A leucine at the end of a helix marks the binding site studied here on a UrcA family protein from Lichenibacterium ramalinae. Hydrophobic helical surfaces and a short loop lie beside it, facing a minibinder of 79 residues.

Target sequence: MALAAAPVAVQPANATPALSANDRRLVDLADAYEALDRRCNEHTAAHRYDHTSETDDEFDVLTTGFGPLEEECAVTPADSLVGVIAKARLCLSPTARGCADNEHAFSIADDLCRLQAMGGLHV

Starting binder: MKKKSRKEQYYDYYFGEDDDLSDDELLDFLIFEEAAEIVESGEGSEATLVDSIIFVVDENMKDSDEGEELYKRLKKIFQ

In silico complex, binder last:
């Protein structure tokens, strides 16, 4: 079978093969990132009419959670397109798009290039 | 520095005034939403997924010299 078809997502539309440790971690990080984004959206909506220094401080604390998630994604190499997709999920939110870390975007590019060079992508 | 803080981005998204979008701007928004849906679902050929990933990443870095360089690098490899 083609090594290039071996990304877990491609062959296993059957959902049977286990994700690599890296790809599993990247999926978990993406899930956490999206959950944090939802909490921030909920906070903003809930305090639409009561902007105080206290609610602003609460929001600032929430937003400190994004950096560590982005950093860990950026230093975790994806082993398949599944992992690359997980990293790209950090870029999908309308509220996150304008603030994405350049290192995260470069990490996605590095993964794509590496996987292509290894014959892991058929593009 | 031209990067918004996350607080500013959330507040601008929920409380900012939208200007009228040109037809071109609306089309760009719809194209992004299609690519984002493909990335989120993970469905499609590898070529389609890679193209959609590159597009989403490029839009995420729009208006930066770093983003332009990244896009050129990716297109060179995957074109």

That leucine is target Leu92. Every replacement is in the binder, and each mutant is built from and compared with the current lead, initially the starting design. All structures and outcomes are computed predictions, untested by experiment.

## Mutant 1

Q9G and Y10A shorten two residues in binder helix 1. Gln9 lies against the target's Thr95 loop, while Tyr10 hydrogen-bonds to target Asp37 and rests on Phe59 and Phe66. The prediction comes out level, so the current lead stays. Both new residues merely graze target Pro94, suggesting that the original contacts are dispensable.

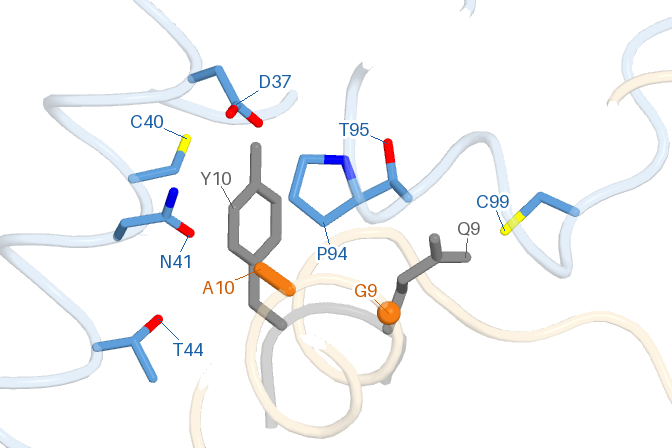
Y10A and Q9G near target Asp37, Asn41 and Thr95, with old side chains gray, new ones orange and target residues blue. Dashes in these pictures mark polar contacts in a single prediction; the description keeps to bonds found in a majority of the models.

## Mutant 2

K4H, Y10F, A36G and I53Q alter binder Tyr10, the lightly engaged Lys4 and Ala36, and Ile53, which in helix 3 covers target Val84, Ile85 and Ala88. The set is expected to hurt badly and is dropped. No reliable complex emerges. A polar glutamine on that hydrophobic patch is one plausible cause.

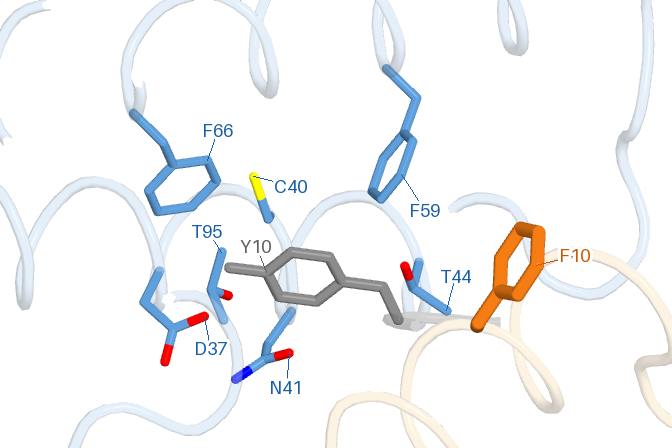
Y10F with target Asp37, Phe59 and Phe66.

## Mutant 3

A36K changes a helix 2 alanine that brushes target Leu92, and L70M a helix 4 leucine against target Ala105, Phe106 and Ala109. No real change is expected, and neither is kept. Lys36 leans on Leu92, while methionine, also hydrophobic, preserves the Phe106 and Ala109 contacts.

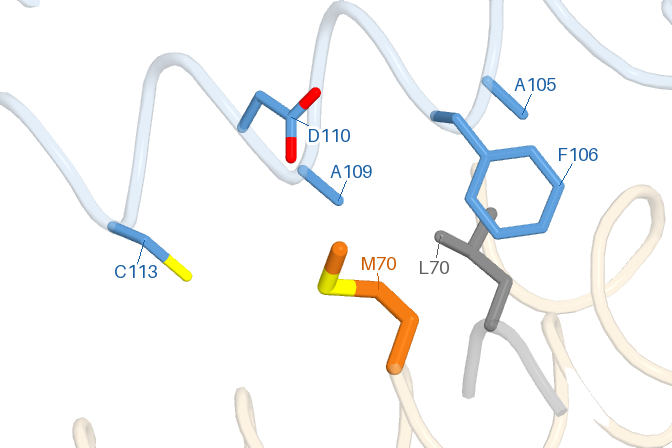
L70M with target Ala105, Phe106 and Ala109.

## Mutant 4

Y11S and F15I remove aromatic rings beside target His51. In helix 4, L74P and F78M replace the partners of target Ala109 and of Leu112, Leu121 and Val123, respectively. This mutant falls far behind in the prediction and is discarded. None of the new residues holds a stable contact, and proline, lacking a backbone NH, may distort helix 4.

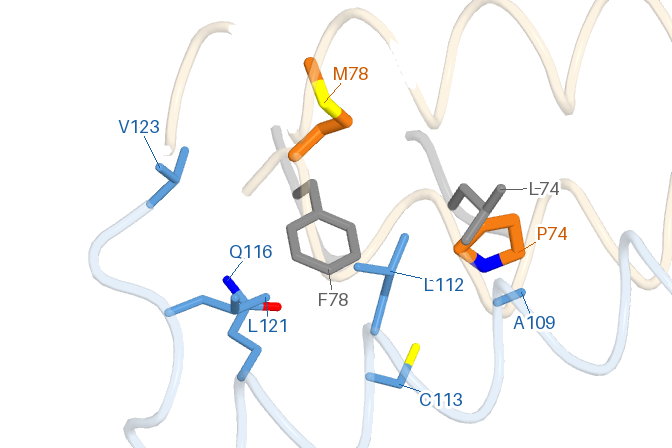
F78M and L74P with target Ala109, Leu112 and Val123.

## Mutant 5

K7Y, Y10N, F15K and F32L replace binder Tyr10 and the residues meeting target Asp60 (through a salt bridge), Arg48 and Arg97. A large loss is predicted, leaving the current lead in place. The binder cannot be positioned with confidence, so the cause remains unclear.

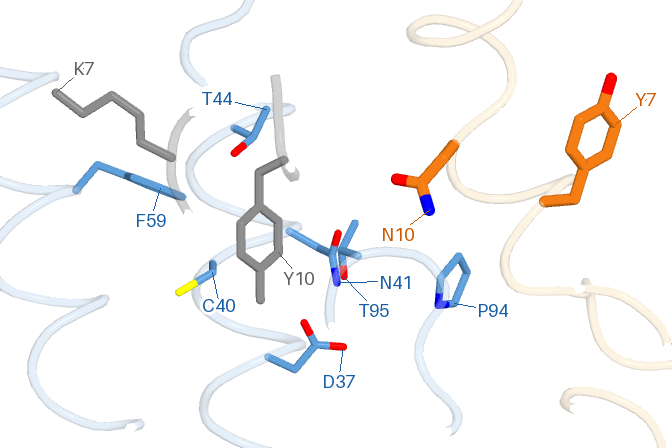
Y10N and K7Y, overlaid on the earlier pose, with target Asp37, Asn41 and Phe59.

## Mutant 6

R6F, Y10K, Y11K and R73K affect binder Arg6, paired with target Glu70, the tyrosines bonded to target Asp37 and Asp56, and Arg73, paired with target Asp110. The result is a predicted tie, and nothing is adopted. The binder shifts: Phe6 and Lys11 disengage, and Lys10 bonds to the target's Leu92 backbone. Lys73 keeps the Asp110 salt bridge, so either positive side chain seems to serve.

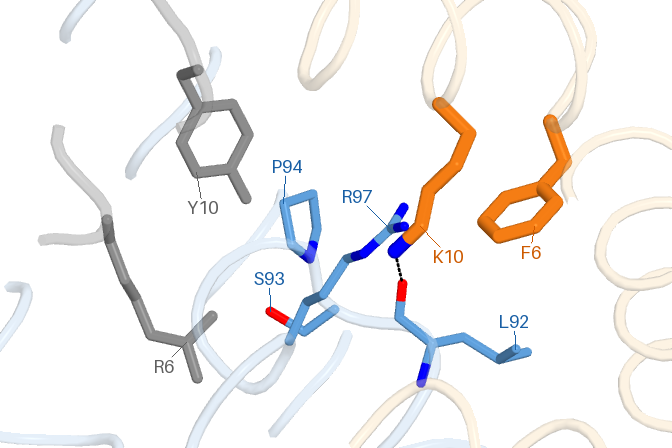
Y10K and R6F near target Leu92 and Arg97, with the old binder overlaid on the new pose.

## Mutant 7

R6W, L49G, V56Y and R73D change both of those arginines, along with helix 3 residues resting on target Leu81 and Ile85 (Leu49) and on Cys91 and Leu92 (Val56). The combination is expected to hurt severely and is rejected. No dependable pose results. Lost packing at 49, crowding at 56 or repulsion from target Asp110 could each contribute.

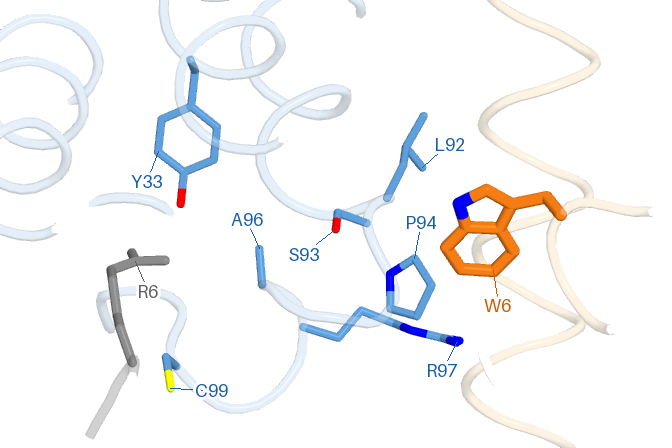
R6W, overlaid on the earlier pose, with target Tyr33, Arg97 and Cys99.

## Mutant 8

S5K, F15V, V39I and I77L involve the unengaged Ser5, Phe15 by target Arg48, Val39 on target Ala88 and Leu92, and Ile77 on target Cys113 and Gln116. Predicted binding hardly moves, and the current lead stands. Ile39 retains both partners, as suits a similar branched side chain, while Val15 and Leu77 shed contacts without evident cost.

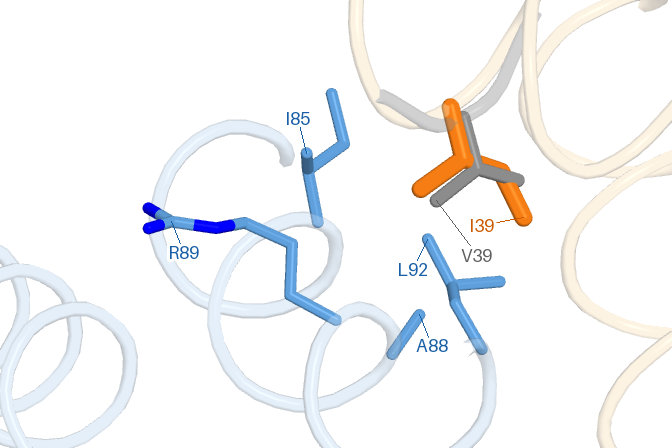
V39I with target Ala88 and Leu92.

## Mutant 9

E46M and N60M replace polar residues touching target Leu81 and His122, and Cys91 and Ala100, respectively. R73Q and L74N alter the partners of target Asp110 and Ala109. The mutant comes out far behind in the prediction and is set aside. Its placement is uncertain, perhaps because helix 4 gives up both a charge and a hydrophobic side chain.

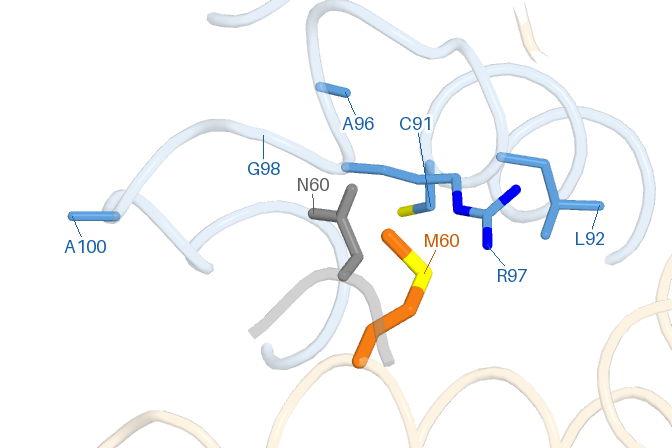
N60M with target Cys91, Gly98 and Ala100.

## Mutant 10

Y14M removes a tyrosine hydrogen-bonded to target Asn41, and L70A trims the leucine on target Ala105, Phe106 and Ala109. Together they are expected neither to help nor to hurt, and are not retained. Met14 touches target Thr44 and Ala70 still reaches Phe106. Binder Leu74 gains target Leu112, possibly compensating.

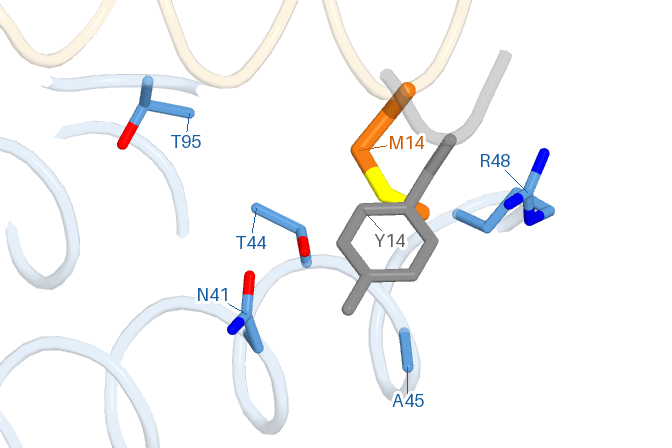
Y14M with target Asn41 and Thr44.

## Mutant 11

K7R replaces the lysine against target Phe59 and Asp60, and A47I enlarges the alanine against target Val123. The prediction is essentially unchanged, as is the current lead. Ile47 stays on Val123, but Arg7 disengages and binder Arg6 loses target Glu70. These helix 1 salt bridges apparently add little.

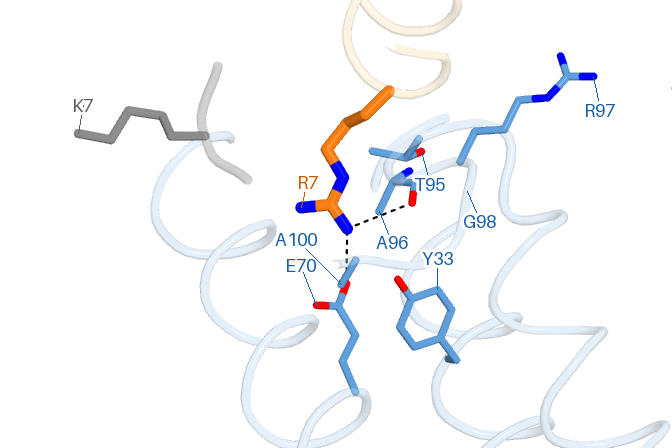
K7R near target Thr95 and Arg97, with the old binder overlaid on the new pose.

## Mutant 12

V57I enlarges a helix 3 valine on target Ala105 and Ile108, while R73I replaces the arginine paired with target Asp110. The pair is expected to hurt greatly and is abandoned. The binder moves, Ile57 keeps only Ile108, and Ile73 disengages. Every mutant lacking a positive charge at 73 fares poorly, which implicates the salt bridge, although crowding at 57 is also possible.

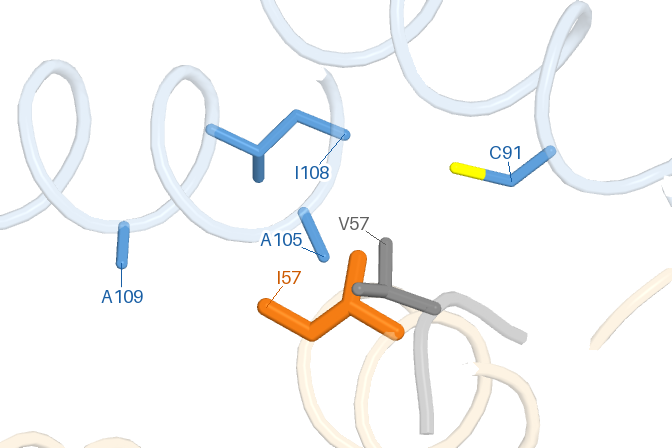
V57I with target Ala105 and Ile108.

## Mutant 13

E40R reverses the charge of a helix 2 glutamate that skims target Leu92, and I77V shortens the isoleucine on target Cys113 and Gln116. This mutant comes out ahead in the prediction and becomes the current lead. Arg40 lies against Leu92, Val77 keeps both partners, and binder Gln9 bonds to the target's Arg97 backbone. Better cover of Leu92 may help, but neither replacement is tested alone.

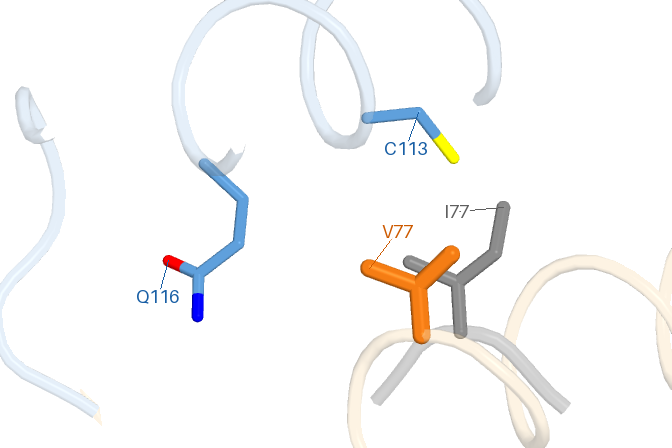
I77V with target Cys113 and Gln116.

## Mutant 14

A47Y and L74P replace the alanine on target Val123 and the leucine on target Ala109. The prediction puts this pair far behind, so it goes no further. Both contacts survive, but binder Phe78 loses target Leu112 and Val56 loses Cys91. Proline may again disturb helix 4, though the bulky tyrosine cannot be excluded.

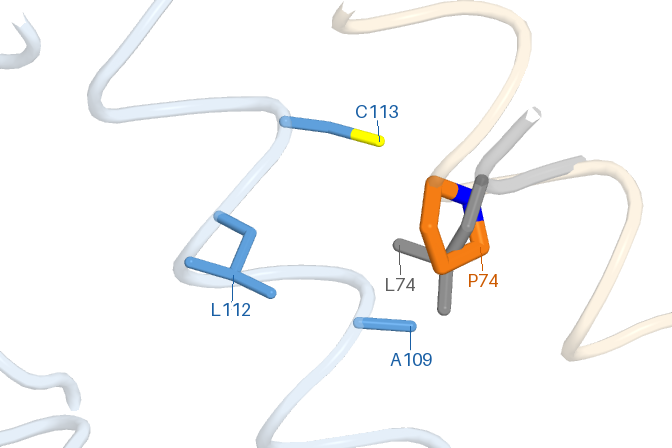
L74P with target Ala109 and Leu112.

## Mutant 15

Q9G and Y10A return on the new background, where Gln9 bonds to the target's Arg97 backbone and Tyr10 to Asp37. The prediction is again level, and neither is kept. Gly9 grazes target Thr95, while Ala10 touches Phe59 and Thr95. The new Gln9 bond therefore seems unlikely to explain the earlier gain.

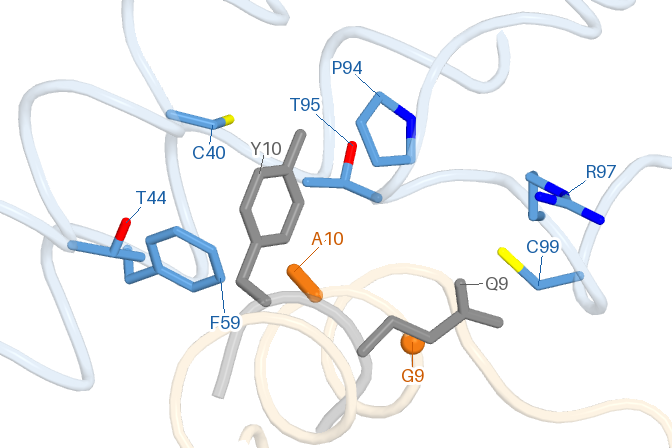
Y10A and Q9G with target Phe59, Thr95 and Arg97.

## Mutant 16

Y14W enlarges the ring on target Asn41 and Thr44, and E66A shortens a helix 4 glutamate on target Phe106. Little difference is expected, so the current lead remains. Trp14 bonds to Asn41 and reaches target Ala45, while Ala66 still meets Phe106. Both positions appear tolerant.

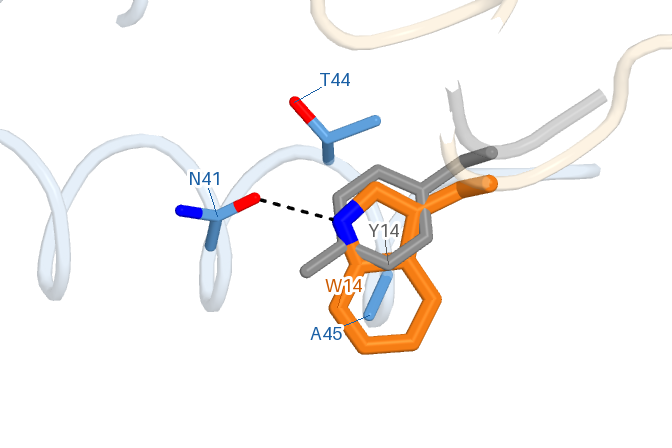
Y14W with target Asn41, Thr44 and Ala45.

## Mutant 17

Y13N replaces a tyrosine on target Pro94 and Thr95, and R40A truncates the arginine on target Leu92. A steep decline is predicted, and both are discarded. Asn13 only brushes target Arg97, Ala40 disengages, and binder Asn60 loses its bond to the target's Cys91 backbone. Uncovering this helix end and loop may loosen the neighbouring interface.

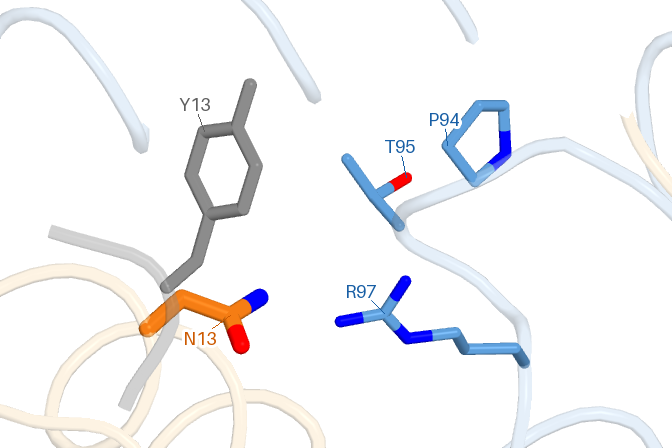
Y13N with target Pro94, Thr95 and Arg97.

## Mutant 18

R6E and G16D put negative charges in helix 1, replacing the partner of target Glu70 and an unengaged glycine. E46N and A47E alter the residues bonded to target His122 and touching Val123. The set is expected to help and becomes the current lead. The pose shifts: Asn46 bonds to the target's Leu121 backbone, binder Ala36 gains Leu92 and Leu74 gains Leu112. The new acidic residues make only glancing contact. Closer hydrophobic packing may explain the gain, but no single replacement can be credited.

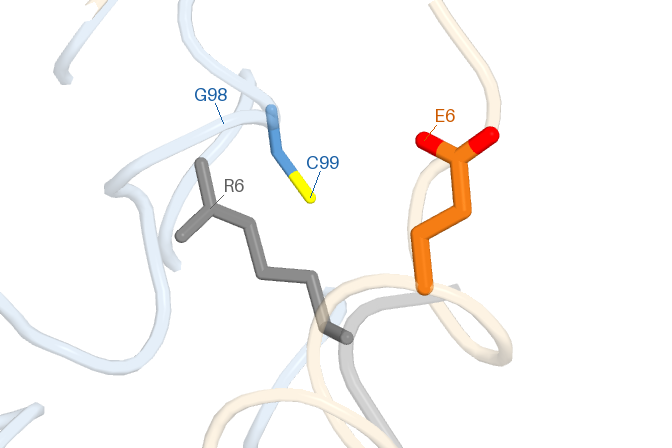
R6E near target Gly98 and Cys99, with the old binder overlaid on the new pose.

## The resulting design

The best design combines E40R and I77V with R6E, G16D, E46N and A47E. It comes out far ahead of the start in the prediction, with a confidently modelled interface.

Final binder: MKKKSEKEQYYDYYFDEDDDLSDDELLDFLIFEEAAEIVRSGEGSNETLVDSIIFVVDENMKDSDEGEELYKRLKKVFQ

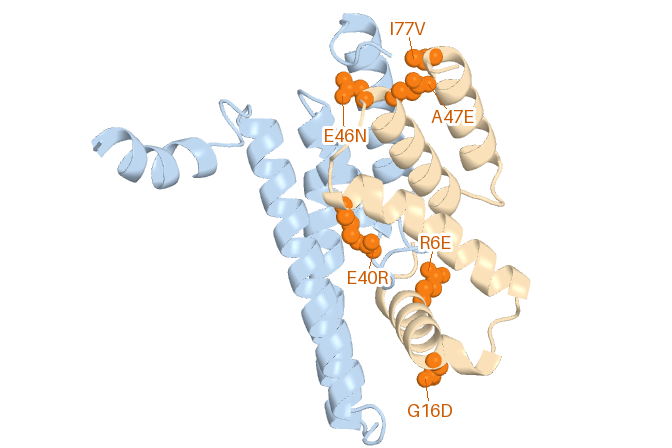
The final complex, with the target pale blue, the binder pale orange and side chains that differ from the start as orange spheres.

The predictions favor a hydrophobic core supplied by binder helices 2 to 4. Val39, Leu49, Ile53 and Val56 cover the target from Leu81 to Leu92, while Val57, Leu70, Leu74, Val77 and Phe78 meet the stretch from Ala105 to Val123. Polar support comes from binder Asn46 and Asn60, which bond to the target backbone, and from arginine or lysine at 73 opposite target Asp110. Helix 1 tolerates many changes, although Tyr13 and the helix 2 Arg40 are best not removed together, even though neither is a steady contact in the final model.

The predictions also argue against proline or asparagine at binder position 74, loss of the positive charge at 73, and glycine, polar or bulky replacements at 49, 53 and 56, respectively. Each of these warnings is an inference from mutants carrying several replacements.